Biochemist: Which surface of the target does this minibinder cover? The target is the [ribosomal protein bS18]-alanine N-acetyltransferase from Actinomycetota.

Target sequence: MSRAIRPMVPRDLSQVCAIERDVYTHEWSLSLFEQELQRDTSIALVCEDGGRVVGYLVADMFVDVWHVMNVAVHYGYRRMHVASDLLGAYFDITERRAHRGHTLEVRASNQAAIDLYRSYGFVGTGIRPRYYEDNSEDALIMWKDWDGDTA

Starting binder sequence: MSEKEELLKSFFFKLQMLPEMPTDEELVEAIEKQFKGKLSEKQFEVLAEIILKKMKEAKEAGKSPGEIPAPDEKEIKEIVKEVEKNR

Structural biologist: It covers a set of strands carrying the target's hydrophobic Phe62, Val65 and Ile141, with Asp60, His67 and Glu105 among them, and reaches nearby loops and a helix bearing Gln35. The binder uses mainly its first two helices and the loop between them. All structures and binding effects here are computed, and none has been checked by experiment.

Biochemist: What happens with binder Phe13 to Lys and Glu26 to Gln?

Structural biologist: Phe13 lies against the target's His67, Glu105, Arg128 and Tyr131, and Glu26 against its Val63. The pair is predicted to be beneficial and is carried forward. Lys13 keeps only the Tyr131 contact, while Gln26 stays on Val63. Lysine may suit the acidic Glu105 nearby, but either substitution could be responsible.

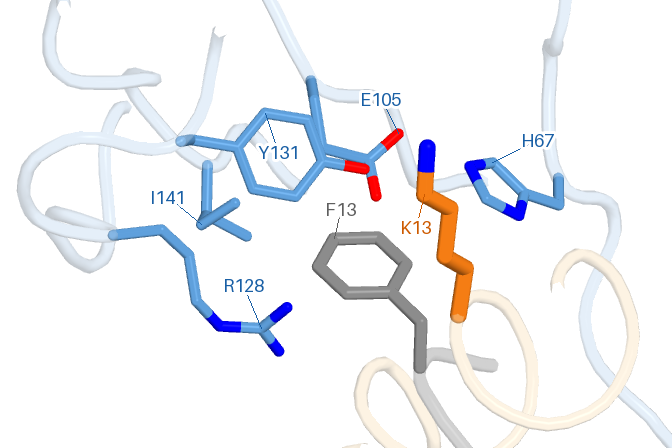
Binder Phe13 to Lys, with the old side chain gray, the new one orange, and target His67, Glu105, Arg128 and Tyr131 blue. The close-ups each come from a single predicted structure, whose polar contacts are dashed; a bond that most other predictions lack is treated as absent in the text.

Biochemist: And adding Ser10 to Leu, Glu20 to Asp and Ala48 to Lys?

Structural biologist: Ser10 grazes target Met69, Glu20 forms a salt bridge with target Arg100, and Ala48 has no lasting target contact. The prediction is beneficial, making this the best design so far. Leu10 nestles against target Trp28, Leu32 and Met69, and binder Lys14 also reaches Met69. Asp20 keeps the bridge, and Lys48 stays off the interface. Covering that hydrophobic patch plausibly helps, though leucine's share is not isolated.

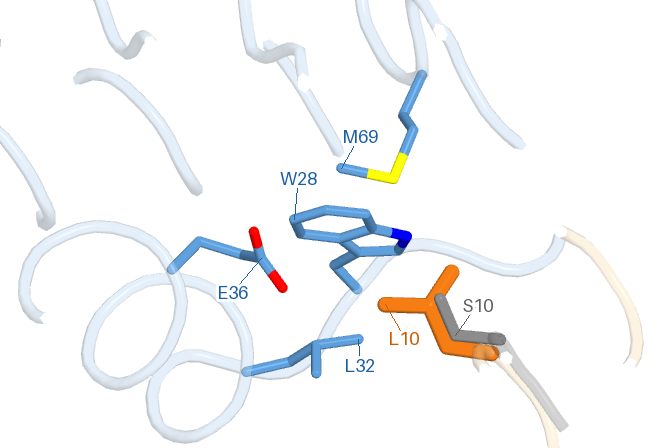
Binder Ser10 to Leu, with target Trp28, Leu32, Glu36 and Met69.

Biochemist: What about Leu18 to Ser alone?

Structural biologist: Leu18, in the binder's loop, rests on target Phe62 and Val63. Replacing it is predicted to be deleterious, so leucine stays. Serine only brushes target Phe62 and Trp143, and is probably too small and polar to cover this hydrophobic surface.

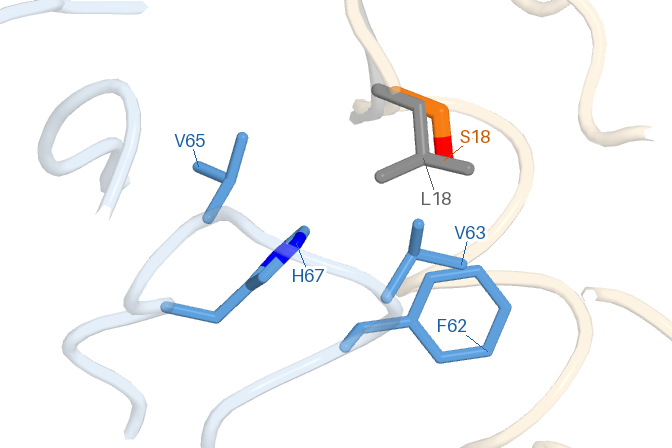
Binder Leu18 to Ser, with target Phe62, Val63, Val65 and His67.

Biochemist: How does Pro71 to Leu fare?

Structural biologist: Pro71 sits in a binder loop with no persistent target contact. The substitution is predicted to be neutral and is not kept. Leucine finds no partner either, which presumably explains the indifference.

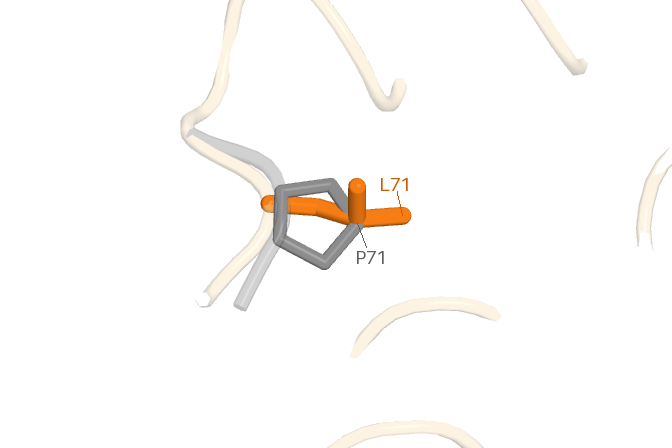
Binder Pro71 to Leu, with no target residue close enough to draw.

Biochemist: What do Leu7 to Trp and Pro22 to Tyr do together?

Structural biologist: Leu7, on the first helix, touches target Gln35, while Pro22 in the loop has no steady partner. This variant is predicted to be deleterious and is dropped. Trp7 hydrogen-bonds to Gln35, and Tyr22 meets target Val63 and hydrogen-bonds to target Asp64. Binder Glu3 and Lys38 lose Gln35, although binder Gln34 gains a backbone hydrogen bond to it. That rearrangement may cost more than the new bonds return.

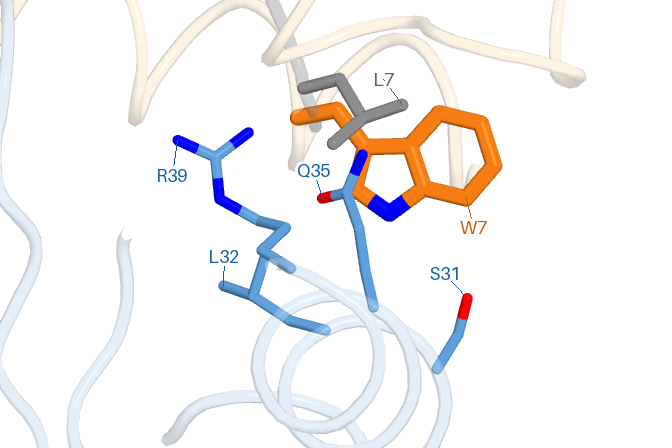
Binder Leu7 to Trp, with target Ser31, Leu32, Gln35 and Arg39.

Biochemist: And Lys13 to Phe, Leu18 to Met and Gln34 to Glu?

Structural biologist: Lys13 lightly touches target Glu105 and Tyr131, Leu18 covers target Phe62 and Val63, and Gln34 has a backbone hydrogen bond with target Arg39. The predicted effect is deleterious, so none is kept. Phe13 lies against target His67, Met69, Glu105 and Tyr131, and Met18 adds target Val65. Glu34 forms a salt bridge with Arg39 but approaches target Asp60. Repulsion there, or the loss of Lys13, might outweigh the added packing.

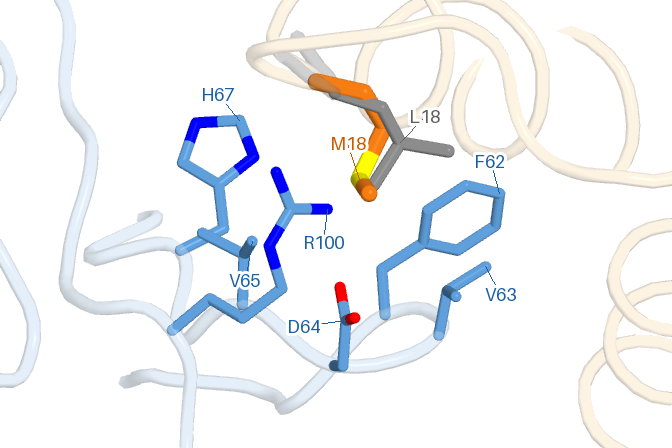
Binder Leu18 to Met, with target Phe62, Val63, Val65 and His67.

Biochemist: What does Ala30 to Trp do?

Structural biologist: Ala30, on the binder's second helix, sits against target Phe62. Tryptophan is predicted to be deleterious, and alanine remains. The ring spreads over target Thr41, Met61, Phe62 and Val63, while binder Lys33 loses Thr41. The helix probably lies too close to the target to take such bulk comfortably.

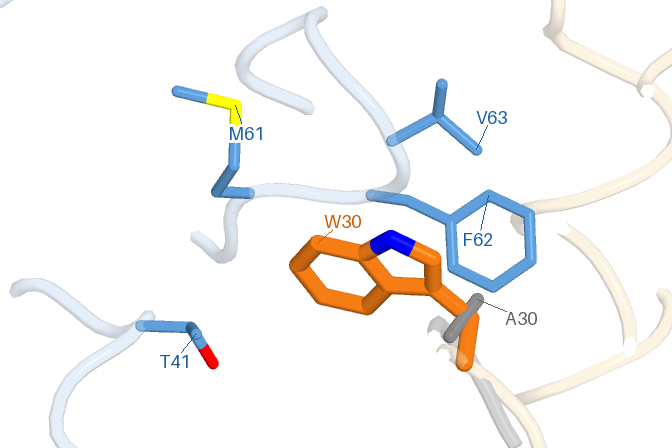
Binder Ala30 to Trp, with target Thr41, Met61, Phe62 and Val63.

Biochemist: How about Lys14 to Tyr, Leu18 to Gln and Ala30 to Ile?

Structural biologist: All three original residues touch target Phe62, and Lys14 also contacts target His67 and Met69 and forms a salt bridge with target Asp60. The combination is predicted to be strongly deleterious and is discarded. The binder cannot be placed reliably, so its new contacts are unknown. Removing the bridge while disturbing the packing around Phe62 is a plausible cause.

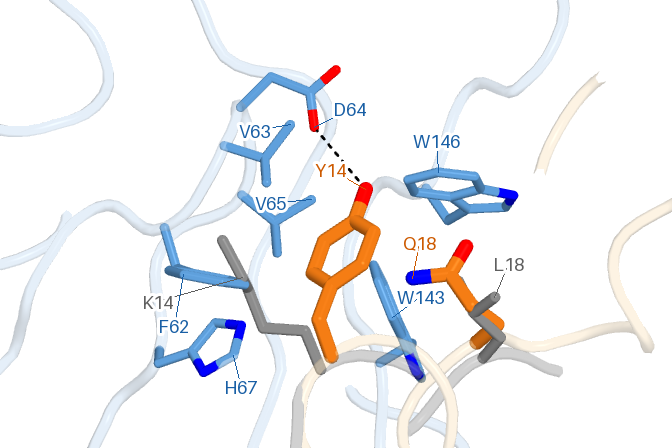
Binder Lys14 to Tyr and Leu18 to Gln, with the old binder overlaid on the new pose near target Phe62, Val63, Val65 and His67.

Biochemist: What follows from Lys33 to Asn?

Structural biologist: Lys33, on the second helix, leans on target Thr41 and has a backbone hydrogen bond with target Arg39. The prediction is neutral, and lysine stays. Asparagine keeps the bond but loses Thr41, suggesting that this side-chain contact contributes little.

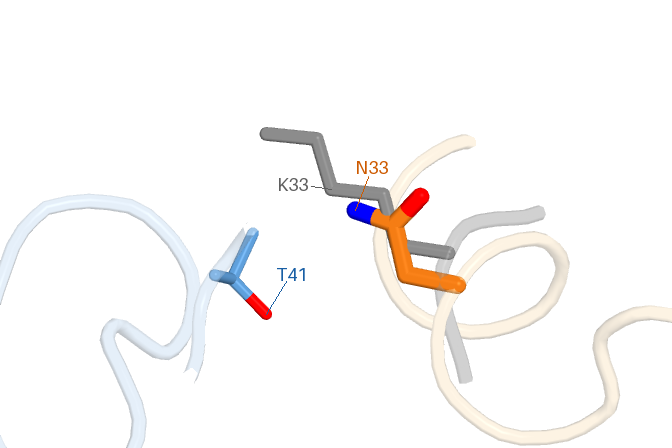
Binder Lys33 to Asn, beside target Thr41.

Biochemist: And Leu18 to Phe, Asp20 to His and Ala30 to Gly?

Structural biologist: Leu18 and Ala30 both meet target Phe62, and Asp20 pairs with target Arg100. Together the substitutions are predicted to be strongly deleterious and are set aside. Phe18 still covers target Phe62 and Val63, but His20 trades the salt bridge for contact with target Trp146, and Gly30 scarcely reaches Phe62. The lost charge pair and glycine's tendency to loosen helices could both contribute.

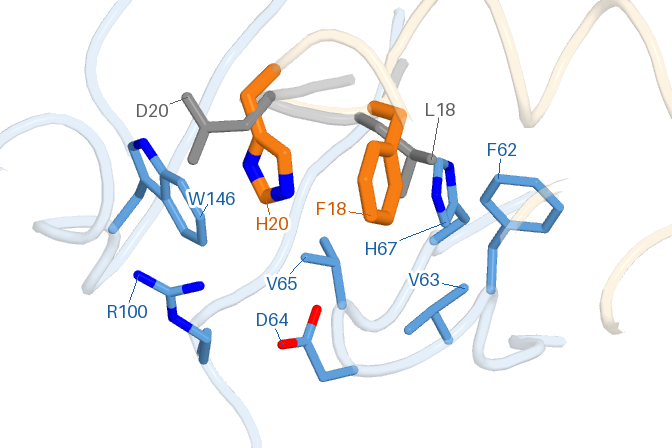
Binder Leu18 to Phe and Asp20 to His, with target Phe62, Val63, Arg100 and Trp146.

Biochemist: What about Lys13 to Phe, Met17 to Phe and Ala30 to Ile?

Structural biologist: Lys13 skims target Glu105 and Tyr131, and Ala30 meets target Phe62. Met17, on the first helix, lies among target His67, Thr103, Leu104, Glu105 and Ile141. A strongly deleterious effect is predicted, leaving the best design so far unchanged. No trustworthy arrangement of the complex emerges, so crowding by the bulkier side chains is only a guess.

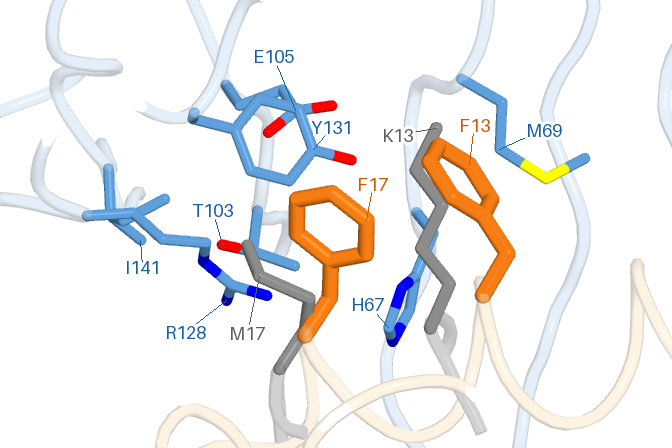
Binder Met17 to Phe and Lys13 to Phe, with target His67, Thr103, Glu105, Tyr131 and Ile141.

Biochemist: How do Leu7 to Phe and Gln26 to Asn compare?

Structural biologist: Leu7 contacts target Gln35, and Gln26 target Val63. This pair is predicted to be neutral and is not adopted. Both contacts persist and Phe7 adds target Leu32, while binder Glu3 moves from Gln35 to target Ser31. The gains and losses may simply cancel.

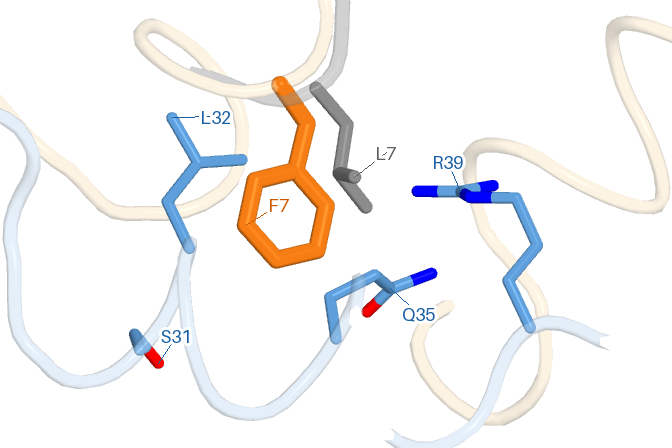
Binder Leu7 to Phe, with target Ser31, Leu32, Gln35 and Arg39.

Biochemist: What happens with Leu10 to Asp, Met17 to Tyr and Asp20 to Lys?

Structural biologist: Leu10 covers target Trp28, Leu32 and Met69, Met17 lies by target Thr103 and Ile141, and Asp20 bridges to target Arg100. The variant is predicted to be strongly deleterious and is dropped. Asp10 gives up the hydrophobic patch and sits near target Glu36, while Lys20 faces Arg100. These like-charge pairings probably hurt, even though Tyr17 hydrogen-bonds to target Glu105 and Arg128. Binder Gln16 also loses its backbone bond with Arg128.

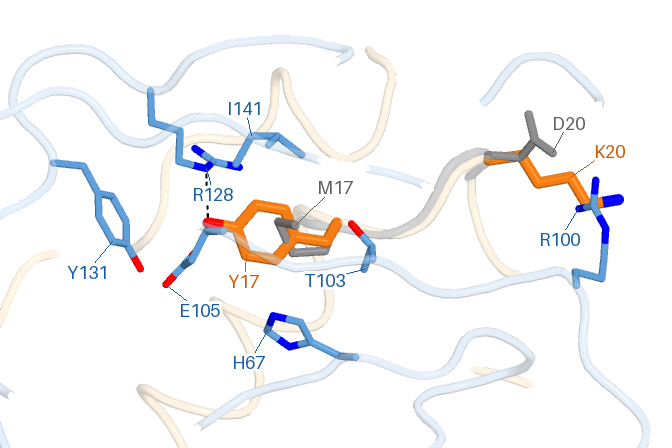
Binder Met17 to Tyr and Asp20 to Lys, with target Arg100, Thr103, Glu105, Arg128 and Ile141.

Biochemist: And Glu3 to Leu alone?

Structural biologist: Glu3, early in the first helix, hydrogen-bonds to target Ser31 and Gln35. Leucine is predicted to be beneficial and joins the best design so far. It rests on target Ser31 and Leu32, and binder Lys36 gains a backbone hydrogen bond with Gln35, although a few contacts lapse, including binder Leu10's with Leu32. Nonpolar packing here may be worth more than hydrogen bonds that compete with water.

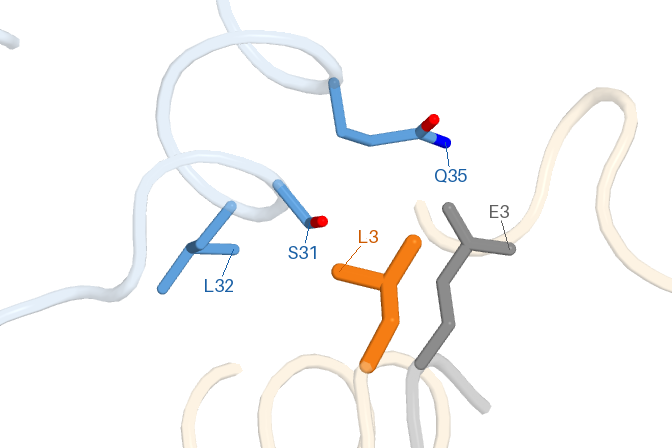
Binder Glu3 to Leu, with target Ser31, Leu32 and Gln35.

Biochemist: What do Lys14 to Glu and Leu15 to Lys do?

Structural biologist: Both original residues lie on target Phe62. Lys14 also touches target His67 and pairs with target Asp60, despite the target's positive Arg39 nearby. The prediction is strongly deleterious, and neither is kept. The binder's placement is too uncertain to read contacts from, but an acid facing Asp60 and a new charge against Phe62 would both be expected to weaken binding.

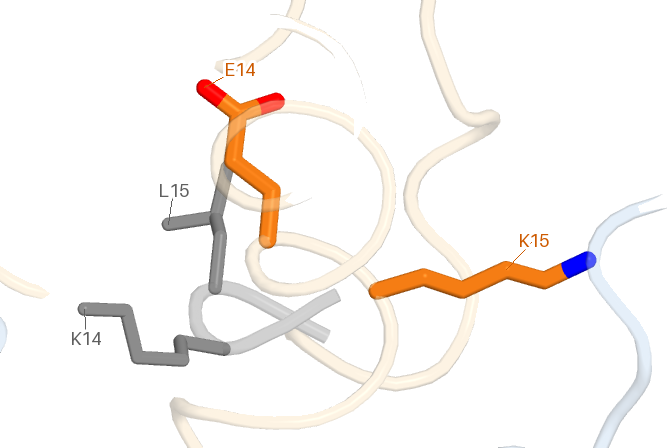
Binder Lys14 to Glu and Leu15 to Lys, with the old binder overlaid on the new pose and no target residue close enough to draw.

Biochemist: How does Leu18 to Met fare by itself?

Structural biologist: Leu18 now contacts target Phe62, Val63 and Val65. Methionine is predicted to be neutral, so leucine stays. It covers the same residues, probably because its size and hydrophobicity are similar. This hints that the earlier variant containing Met18 suffers from its other substitutions.

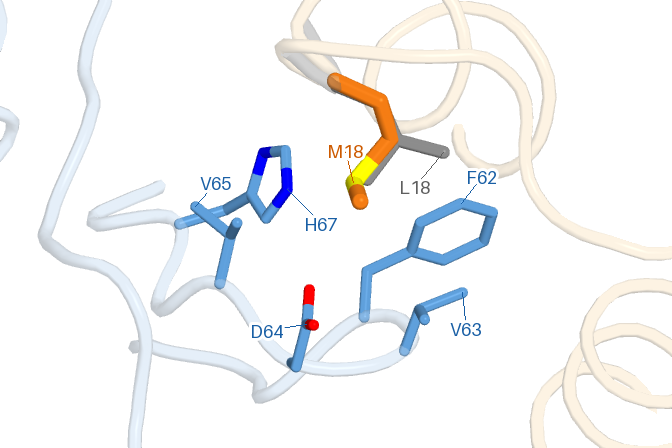
Binder Leu18 to Met, with target Phe62, Val63, Asp64, Val65 and His67.

Biochemist: Which design is best overall?

Structural biologist: The one carrying Glu3 to Leu, Ser10 to Leu, Phe13 to Lys, Glu20 to Asp, Glu26 to Gln and Ala48 to Lys. Together they are predicted to be strongly beneficial relative to the start, with a confidently modeled interface.

Final sequence: MSLKEELLKLFFKKLQMLPDMPTDEQLVEAIEKQFKGKLSEKQFEVLKEIILKKMKEAKEAGKSPGEIPAPDEKEIKEIVKEVEKNR

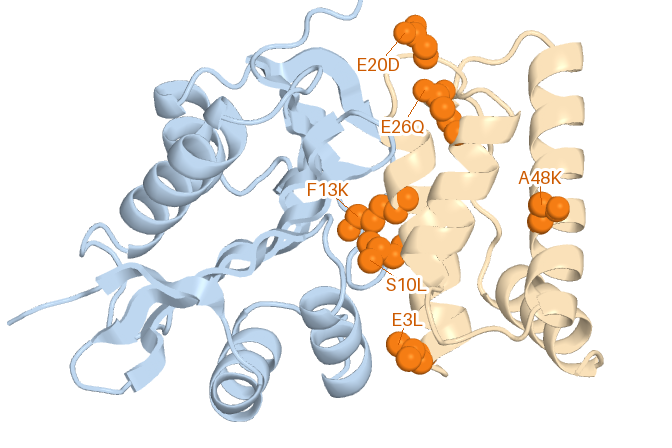
The whole final complex, with the target pale blue, the binder pale orange and side chains that differ from the start as orange spheres.

Biochemist: So what does this target want from a binder?

Structural biologist: The predictions favor hydrophobic cover around target Phe62, supplied by binder Phe11, Leu15, Leu18 and Ala30. Position 18 suits leucine or methionine over serine, and position 30 suits alanine over tryptophan. They also favor binder Leu3 against target Ser31 and Leu32.

Other preferences rest on combined substitutions and are less certain: binder Leu10 on target Trp28 and Met69, binder Met17 by target Thr103 and Ile141, and binder Lys13 near target Glu105. The same goes for the salt bridges from binder Lys14 to target Asp60 and from binder Asp20 to target Arg100.

The predictions argue against facing target Glu36, Asp60 or Arg100 with like charges, putting polar residues on the hydrophobic patches, or adding large aromatics merely to make more contacts.